# Designing a minibinder against a Bacillaceae universal stress protein

The chemical problem at this site is to satisfy several kinds of surface at once. The target, a universal stress protein from Bacillaceae, presents a strand with backbone groups available for hydrogen bonding, nonpolar side chains on that strand and a nearby helix, and a rim of charged and polar residues. Structures and outcomes here are all computed predictions, with nothing measured at the bench.

Target sequence: MYRNILLATDGSVHSKRAALNAIYIANCCSESKVEIVMVSDPSKAKTETLHNWNSSEFVDKNRGKISEVEKLVKESGLNYEVVILKGEPGQVLVDYINNKGTDLAIMGSRGLNVLQEFVLGSVSHKVTKRANCPVLIVK

Starting binder, 77 residues: DDDDDEGGFAIVVDLEPGGSDKELMNALLDMLERGVRIGKIKHMETALSMLLEKFPKERKEILRFLRRAIKEAIKNQ

Predicted starting complex, target first:
């Protein structure tokens, strides 16, 4: 069965673990496409980044942030695509997932708090509540 | 605006080589049960289809689990 699997990434160490889990899960499907999605948030970007918004230089700069995640997915032999979106991460991911018809979303977590308890980030929480597909959160 | 009831739930995983199949199966069973309980068709379909595709030898146990989840959901209405 064909599965459209979304891997949300911000280029952090948690994104690498999420990528490894996404690769494992996608390989469990007989046919799948992995969309590697990064959201660039202008409200948190440096002035330089905002200045270069929508240029080819901006795209290349953001693509570099996920290059290790892309490399992992590419080397696995999976059918994949890189998607860079602009806006508030939670809202933009939810809109993309719900309009694209994503079958499964995979996201990293923020890790452990001071009490070694699992902590969901605000983006993961919003996507979990509002996406119309199941969401897997990778520790 | 509210805490839950709007779209879904997260399943938390830590899939590793050597132990990932068991954790994946448990995560998908959890997704299936919760999808049945709250009436999320996409979650049920995704979980069930992945379970049956990845764990075909466990088909009878997976379907028995689903039947139990449905009975429990009806009982709690």
């Amino acid at each position: 069965m064909y599965r459209n699997i979304l891997l949300a990434t911000d280029g952090s160490v948690h994104s690498k673990r999420a990528a490894l889990n996404a690769i494992y899960i996608a390989n469990c499907c007989s046919e799948s496409k992995v969309e590697i999605v990064m959201v660039s948030d202008p409200s948190k970007a440096k002035t330089e980044t905002l200045h270069n918004w929508n240029s080819s230089e901006f795209v290349d700069k953001n693509r570099g942030k996920i290059s290790e995640v892309e490399k992992l997915v590419k080397e696995s032999g999976l059918n994949y695509e890189v998607v860079i979106l602009k806006g508030e991460p939670g809202q933009v991911l939810v809109d993309y997932i719900n309009n694209k018809g994503t079958d499964l979303a995979i996201m990293g977590s923020r890790g452990l708090n001071v009490l070694q308890e699992f902590v969901l980030g605000s983006v993961s929480h919003k996507v979990t509540k509002r996406a119309n597909c199941p969401v897997l959160i990778v520790k | 605006d509210d805490d839950d009831d709007e779209g879904g739930f997260a399943i938390v995983v830590d899939l590793e080589p050597g132990g990932s199949d068991k954790e994946l199966m448990n995560a998908l069973l959890d997704m299936l049960e919760r999808g049945v309980r709250i009436g999320k068709i996409k979650h049920m379909e995704t979980a069930l289809s992945m379970l049956l595709e990845k764990f075909p030898k466990e088909r009878k146990e997976i379907l028995r689990f689903l039947r139990r989840a449905i009975k429990e959901a009806i009982k709690n209405q």

The binder's strand, through I11 and V13, pairs with target V135, I137 and K139. The following loop and first helix lie against target N21, Y24, I25 and C28, while the second helix runs from target P134 across to R3 and S30. Each design is made from, and compared with, the current lead, initially this starting binder.

## L15A

L15A is predicted to be strongly unfavorable for binding. Binder L15 reaches from the loop to pack against N21, Y24 and I25 on the target helix. With alanine there, no reliable pose emerges, so new contacts cannot be read. A methyl group probably leaves too much of that surface uncovered.

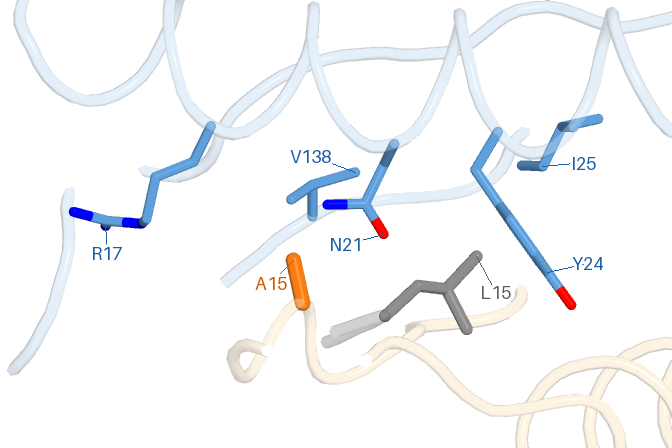
L15A laid onto the earlier pose near target N21, Y24 and I25, with the old side chain gray, the new one orange and target residues blue. Throughout, dashed lines are the polar contacts of just the one model drawn; some don't hold up in repeat predictions, and the text doesn't count them.

## V13I

Taken on its own, V13I appears to favor binding in the model. This binder strand residue keeps its backbone hydrogen bonds to target I137 and K139, and its packing extends from target V138 to include N21 and L136. Isoleucine retains the beta branching that suits a strand, and its extra carbon plausibly fills spare room. This design becomes the current lead.

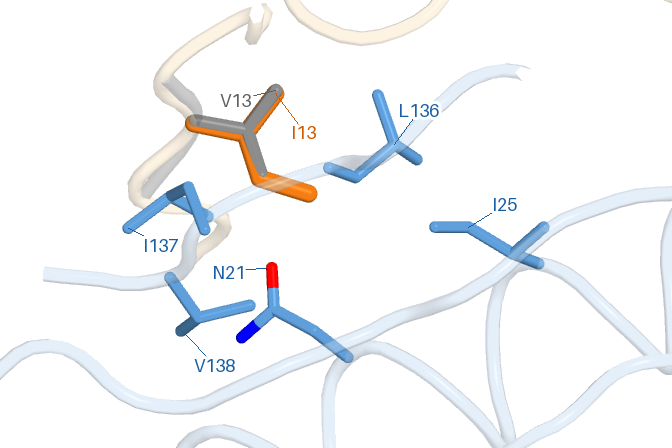
V13I beside target N21, L136 and V138.

## I11V

Following I11V, the modelled complex is less stable. Binder I11 hydrogen-bonds through its backbone to target V135 and I137 and packs on L136, whereas valine only grazes V135 and L136. Binder L15 and T46 also lose hydrogen bonds. Valine has the same backbone groups, so this looks like a shifted pose more than an inability to pair. I11 stays.

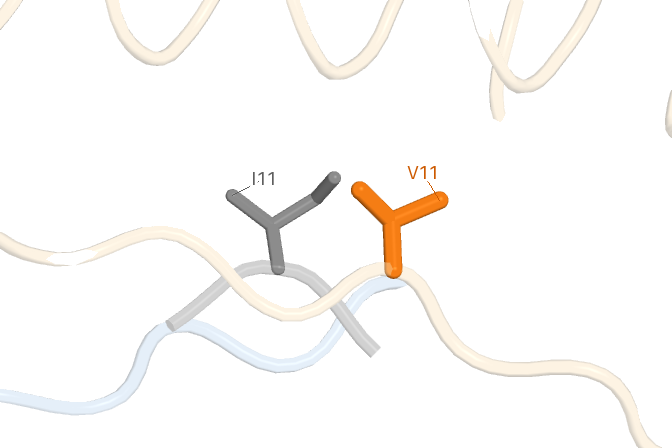
I11V with the earlier binder laid onto the new pose, where no target residue is near enough to draw.

## D21Y

The prediction for D21Y is unfavorable. Binder D21, in the first helix, hydrogen-bonds to target Y24 through both side chain and backbone. Tyrosine exchanges those bonds for packing on target Y24 and C28, and binder E53 loses its bond to the backbone of target M1. The added surface apparently does not repay the lost polar contacts.

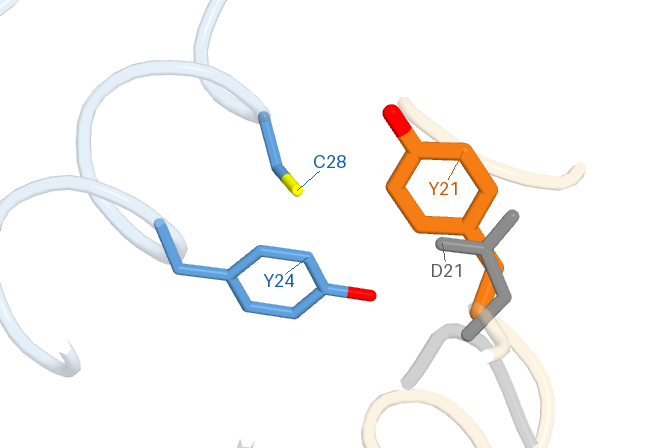
D21Y beside target Y24 and C28.

## L24A

By itself, L24A appears to disfavor predicted binding strongly. Binder L24, also in the first helix, covers target Y24 and C28, while alanine reaches only Y24. The second helix readjusts: binder M50 moves from target R3 toward I25 and C29, and binder T46 and E53 lose hydrogen bonds. The leucine may help seat both helices.

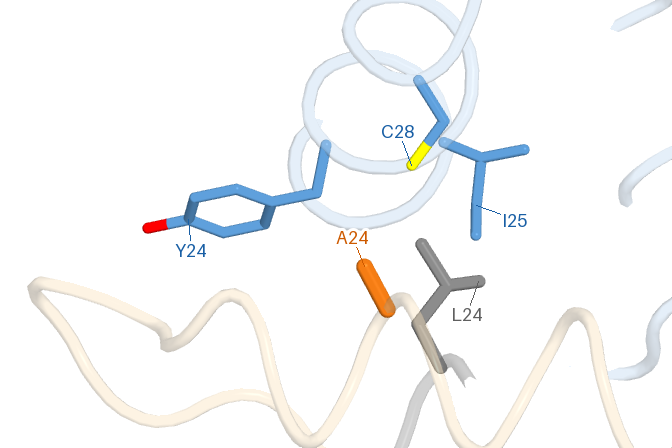
L24A near target Y24, I25 and C28.

## A10I+I13D+E53S

After A10I+I13D+E53S, the computed complex is far less stable. Binder I10, replacing an alanine that rested on target T128, takes over the strand pairing and L136 packing from binder I11, suggesting a slip in register. Binder D13 forms a salt bridge with target K139 but gives up the isoleucine's packing and backbone bonds. Binder S53 loses the glutamate's links to target M1, R3 and S30 and just brushes C28. A charge in a nonpolar niche is a plausible cost, but the mutations cannot be separated.

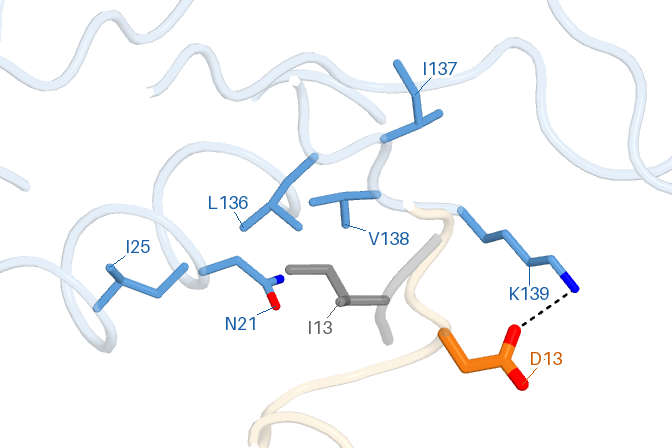
I13D among target N21, L136, V138 and K139.

## H43I

H43I is computed to be very unfavorable. Binder H43, in the second helix, lies against target C133 and P134, and isoleucine keeps only P134. Farther away, binder I13, L15 and L24 each lose some packing on the target helix. A flat ring may fit this loop better than a branched side chain, with the mismatch tilting the whole binder.

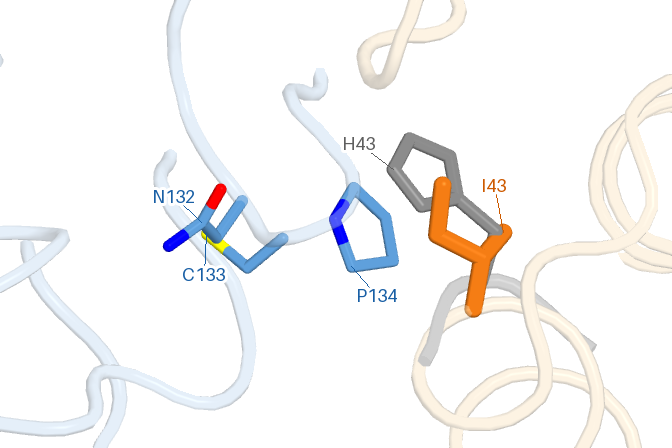
H43I beside target C133 and P134.

## D3E+L15A+M50I

Taken together, D3E+L15A+M50I appears to disfavor binding in the model. Binder position 3 only skims target K129 with either acid. Binder A15 loses the leucine's helix packing and backbone hydrogen bond, barely reaching target N21. Binder I50 keeps the methionine's contact with target R3 and adds I25. The earlier L15A result makes that truncation the likely liability, though this design does not isolate it.

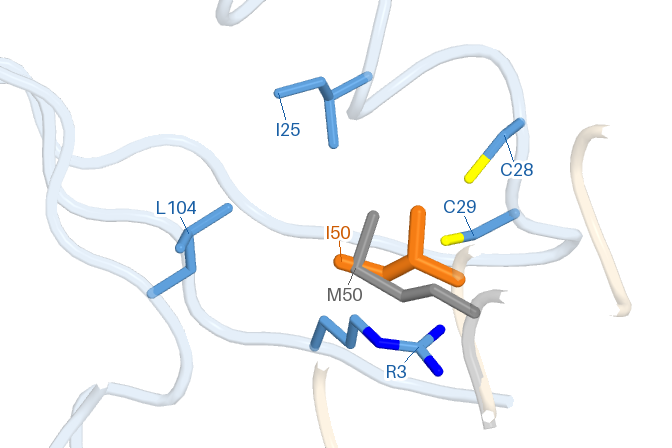
M50I near target R3, I25 and L104.

## L15W+S20M+E53L

With L15W+S20M+E53L, the predicted complex is much less stable. Binder W15 packs on target N21 and Y24 but loses I25 and the backbone bond to N21. Binder M20 makes no lasting contact, where serine grazed target Y24. Binder L53 trades its polar links to target M1, R3 and S30 for packing on C28. A new salt bridge between binder E16 and target R17 does not rescue the design. Both the bulky ring and the lost charge could contribute.

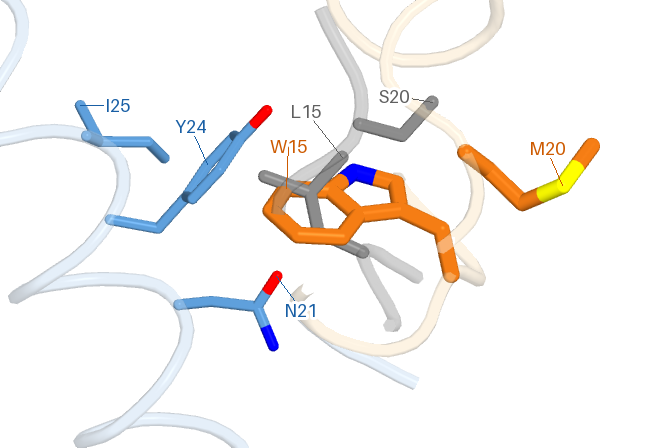
L15W and S20M near target N21, Y24 and I25.

## S20A+D30E+E58R

The modelled effect of S20A+D30E+E58R is favorable. Binder A20 packs on target Y24, which serine hardly reached; alanine suits both a helix and an aromatic neighbor. Binder positions 30 and 58 make no steady target contact before or after. Binder E16 gains a salt bridge to target R17, while binder L24 loses target C28, and binder T46 and E53 each lose a hydrogen bond. S20A offers the most visible explanation, but the credit belongs to the set. All three mutations carry forward into the current lead.

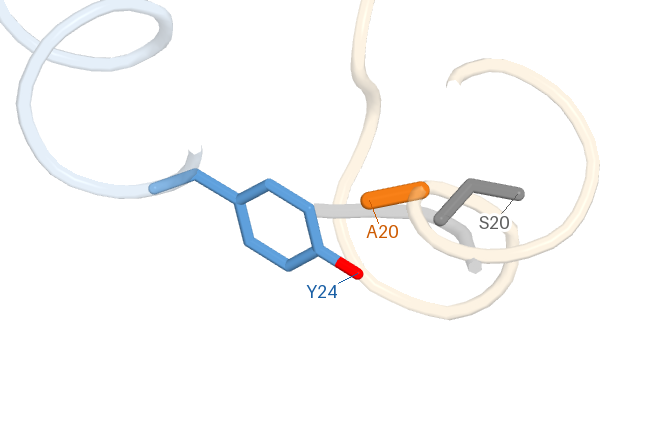
S20A beside target Y24.

## D14L

On its own, D14L appears to disfavor computed binding sharply. In the current lead, binder loop residue D14 forms a salt bridge with target R17 and packs on K139. Leucine keeps only the packing. Binder E16 also loses its bridge to R17, and binder L15 its backbone bond to target N21. The carboxylate probably holds the loop in place against this basic patch.

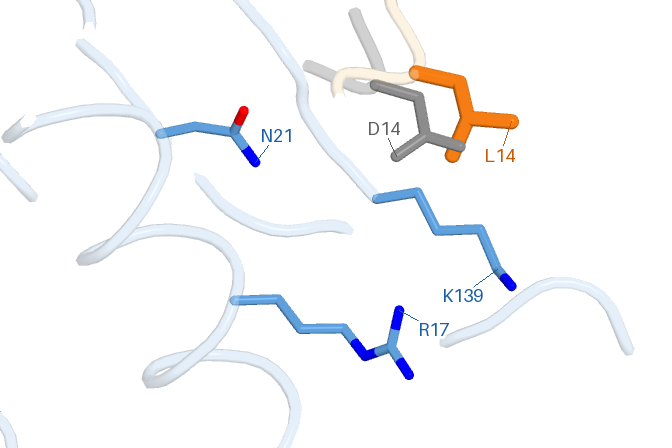
D14L near target R17, N21 and K139.

## I11V+I41A+K60D

Following I11V+I41A+K60D, the complex is predicted to be far less stable. No trustworthy pose remains to show whether V11 keeps the isoleucine's strand pairing. Binder I41 and K60, in the second and third helices, have no steady target contact in the current lead. Their replacement might disturb the binder's own fold, but the contacts do not explain the result.

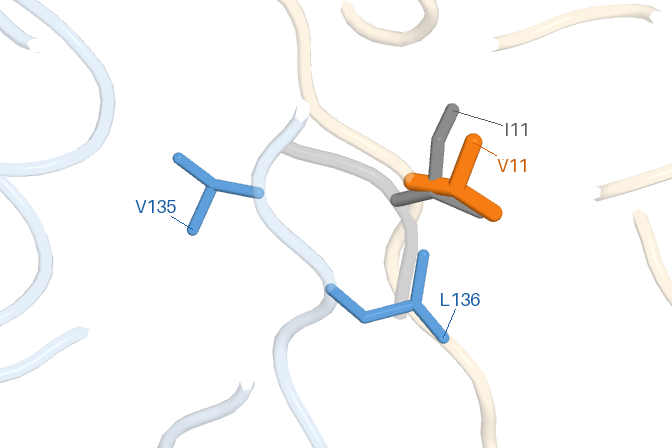
I11V near target V135 and L136.

## I11V on the S20A+D30E+E58R background

In this background, I11V has essentially no predicted effect. Valine keeps the backbone bonds to target V135 and I137 and the packing on L136, while binder A10 adds contact with I137. Set beside the earlier single mutation, this suggests that valine's adequacy depends on the rest of the binder, and that it alone does not explain the preceding design. The current lead keeps I11.

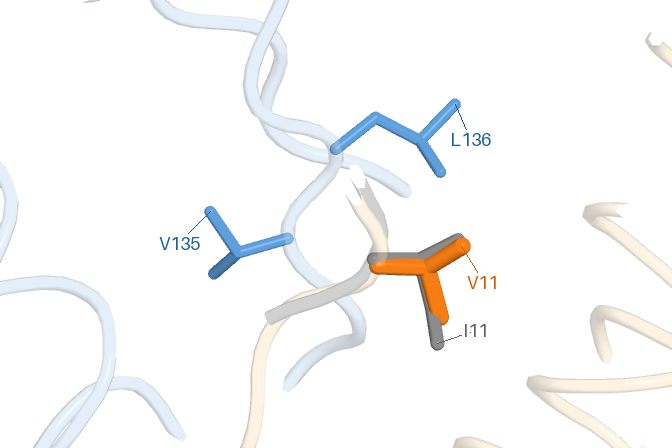
I11V beside target V135 and L136.

## F9I

Taken alone, F9I appears to disfavor binding in the prediction. Binder position 9, in the loop before the strand, only brushes target T128 and V135 with either side chain. The contacts offer no explanation; the ring might instead support the binder's own conformation.

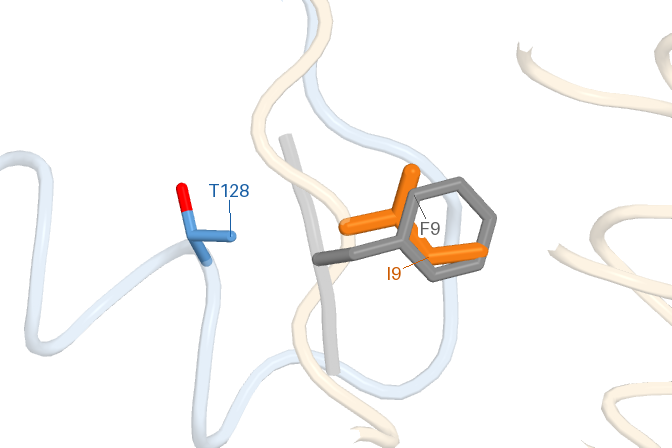
F9I near target T128.

## D21M

After D21M, the modelled complex is less stable. Binder M21 keeps the backbone hydrogen bond to target Y24 but loses the side-chain one, and binder L24 regains target C28. As with D21Y, extra nonpolar contact does not seem to replace the aspartate's hydrogen bond.

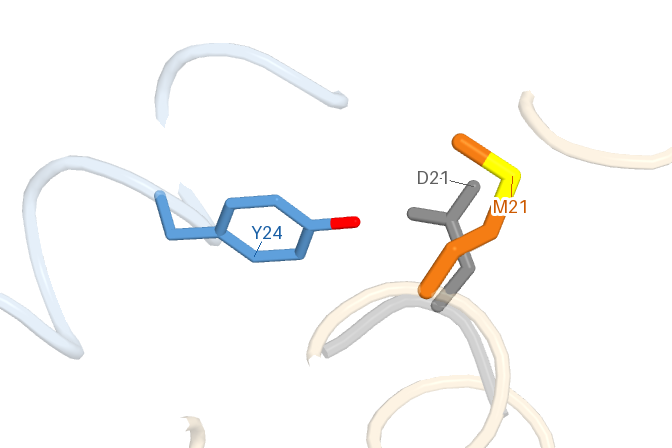
D21M beside target Y24.

## L15Q

L15Q is predicted to be markedly unfavorable. Binder Q15 hydrogen-bonds to target N21 and, through its backbone, to R17, but the leucine's packing on N21, Y24 and I25 disappears. Binder A20 and D21 also lose contacts with target Y24. Alongside the alanine and tryptophan designs, this points to a need for a medium-sized nonpolar side chain.

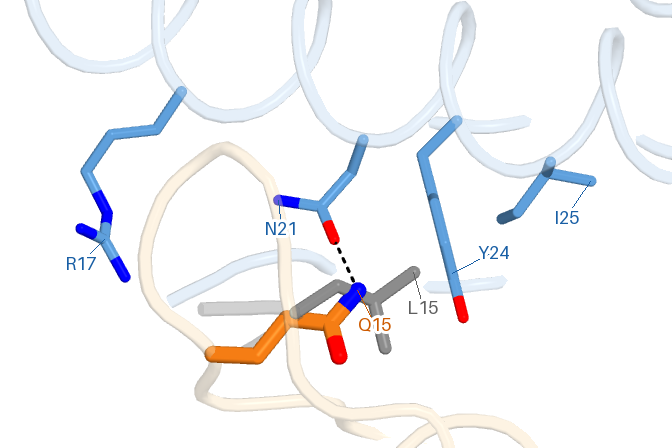
L15Q among target R17, N21, Y24 and I25.

## I13V+T46R+S49M

As a set, I13V+T46R+S49M appears to disfavor modelled binding strongly. Binder V13 stays paired but loses target N21. In the second helix, binder R46 leaves the threonine's place on target P134 to pack on Y2 and form a salt bridge with D103. Binder M49 loses the serine's hydrogen bond to target R3, and binder M50 loses target R3 and L104. Reversing V13I probably costs something, but the shares are unresolved.

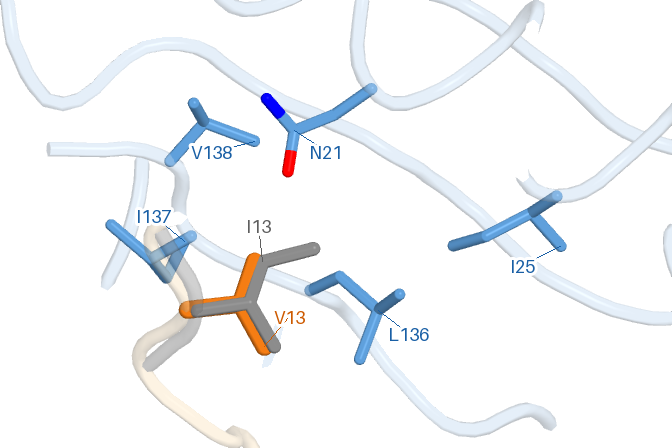
I13V near target N21, L136 and V138.

## What this target wants from a binder

The best design carries V13I+S20A+D30E+E58R. It is predicted to bind far better than the starting binder, with a confidently modelled interface.

Final sequence: DDDDDEGGFAIVIDLEPGGADKELMNALLEMLERGVRIGKIKHMETALSMLLEKFPKRRKEILRFLRRAIKEAIKNQ

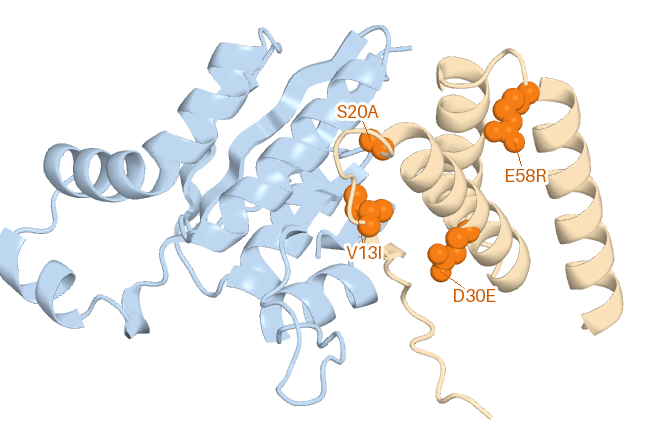
The final complex, with the target pale blue, the binder pale orange and side chains that differ from the start shown as orange spheres.

The predictions favor a binder strand paired with target V135, I137 and K139, with beta-branched nonpolar residues facing L136 and V138. Isoleucine is preferred at binder position 13 and is the safer choice at 11. Against the target helix they favor leucine at binder positions 15 and 24, and accommodate a small alanine at 20.

At the rim, they favor binder D14 opposite target R17, binder D21 bonded to target Y24, and binder H43 against target C133 and P134. Binder E53 and the small polar S49 near target R3, and binder T46 on target P134, seem worth keeping, though they are changed only in combinations. Binder F9 is also preferred over isoleucine, for unclear reasons.

The predictions argue against shortening the packing leucines, making binder position 15 polar, or replacing the rim aspartates with nonpolar residues. A new salt bridge or hydrogen bond is no assurance of better predicted binding when existing packing or strand pairing is lost along the way.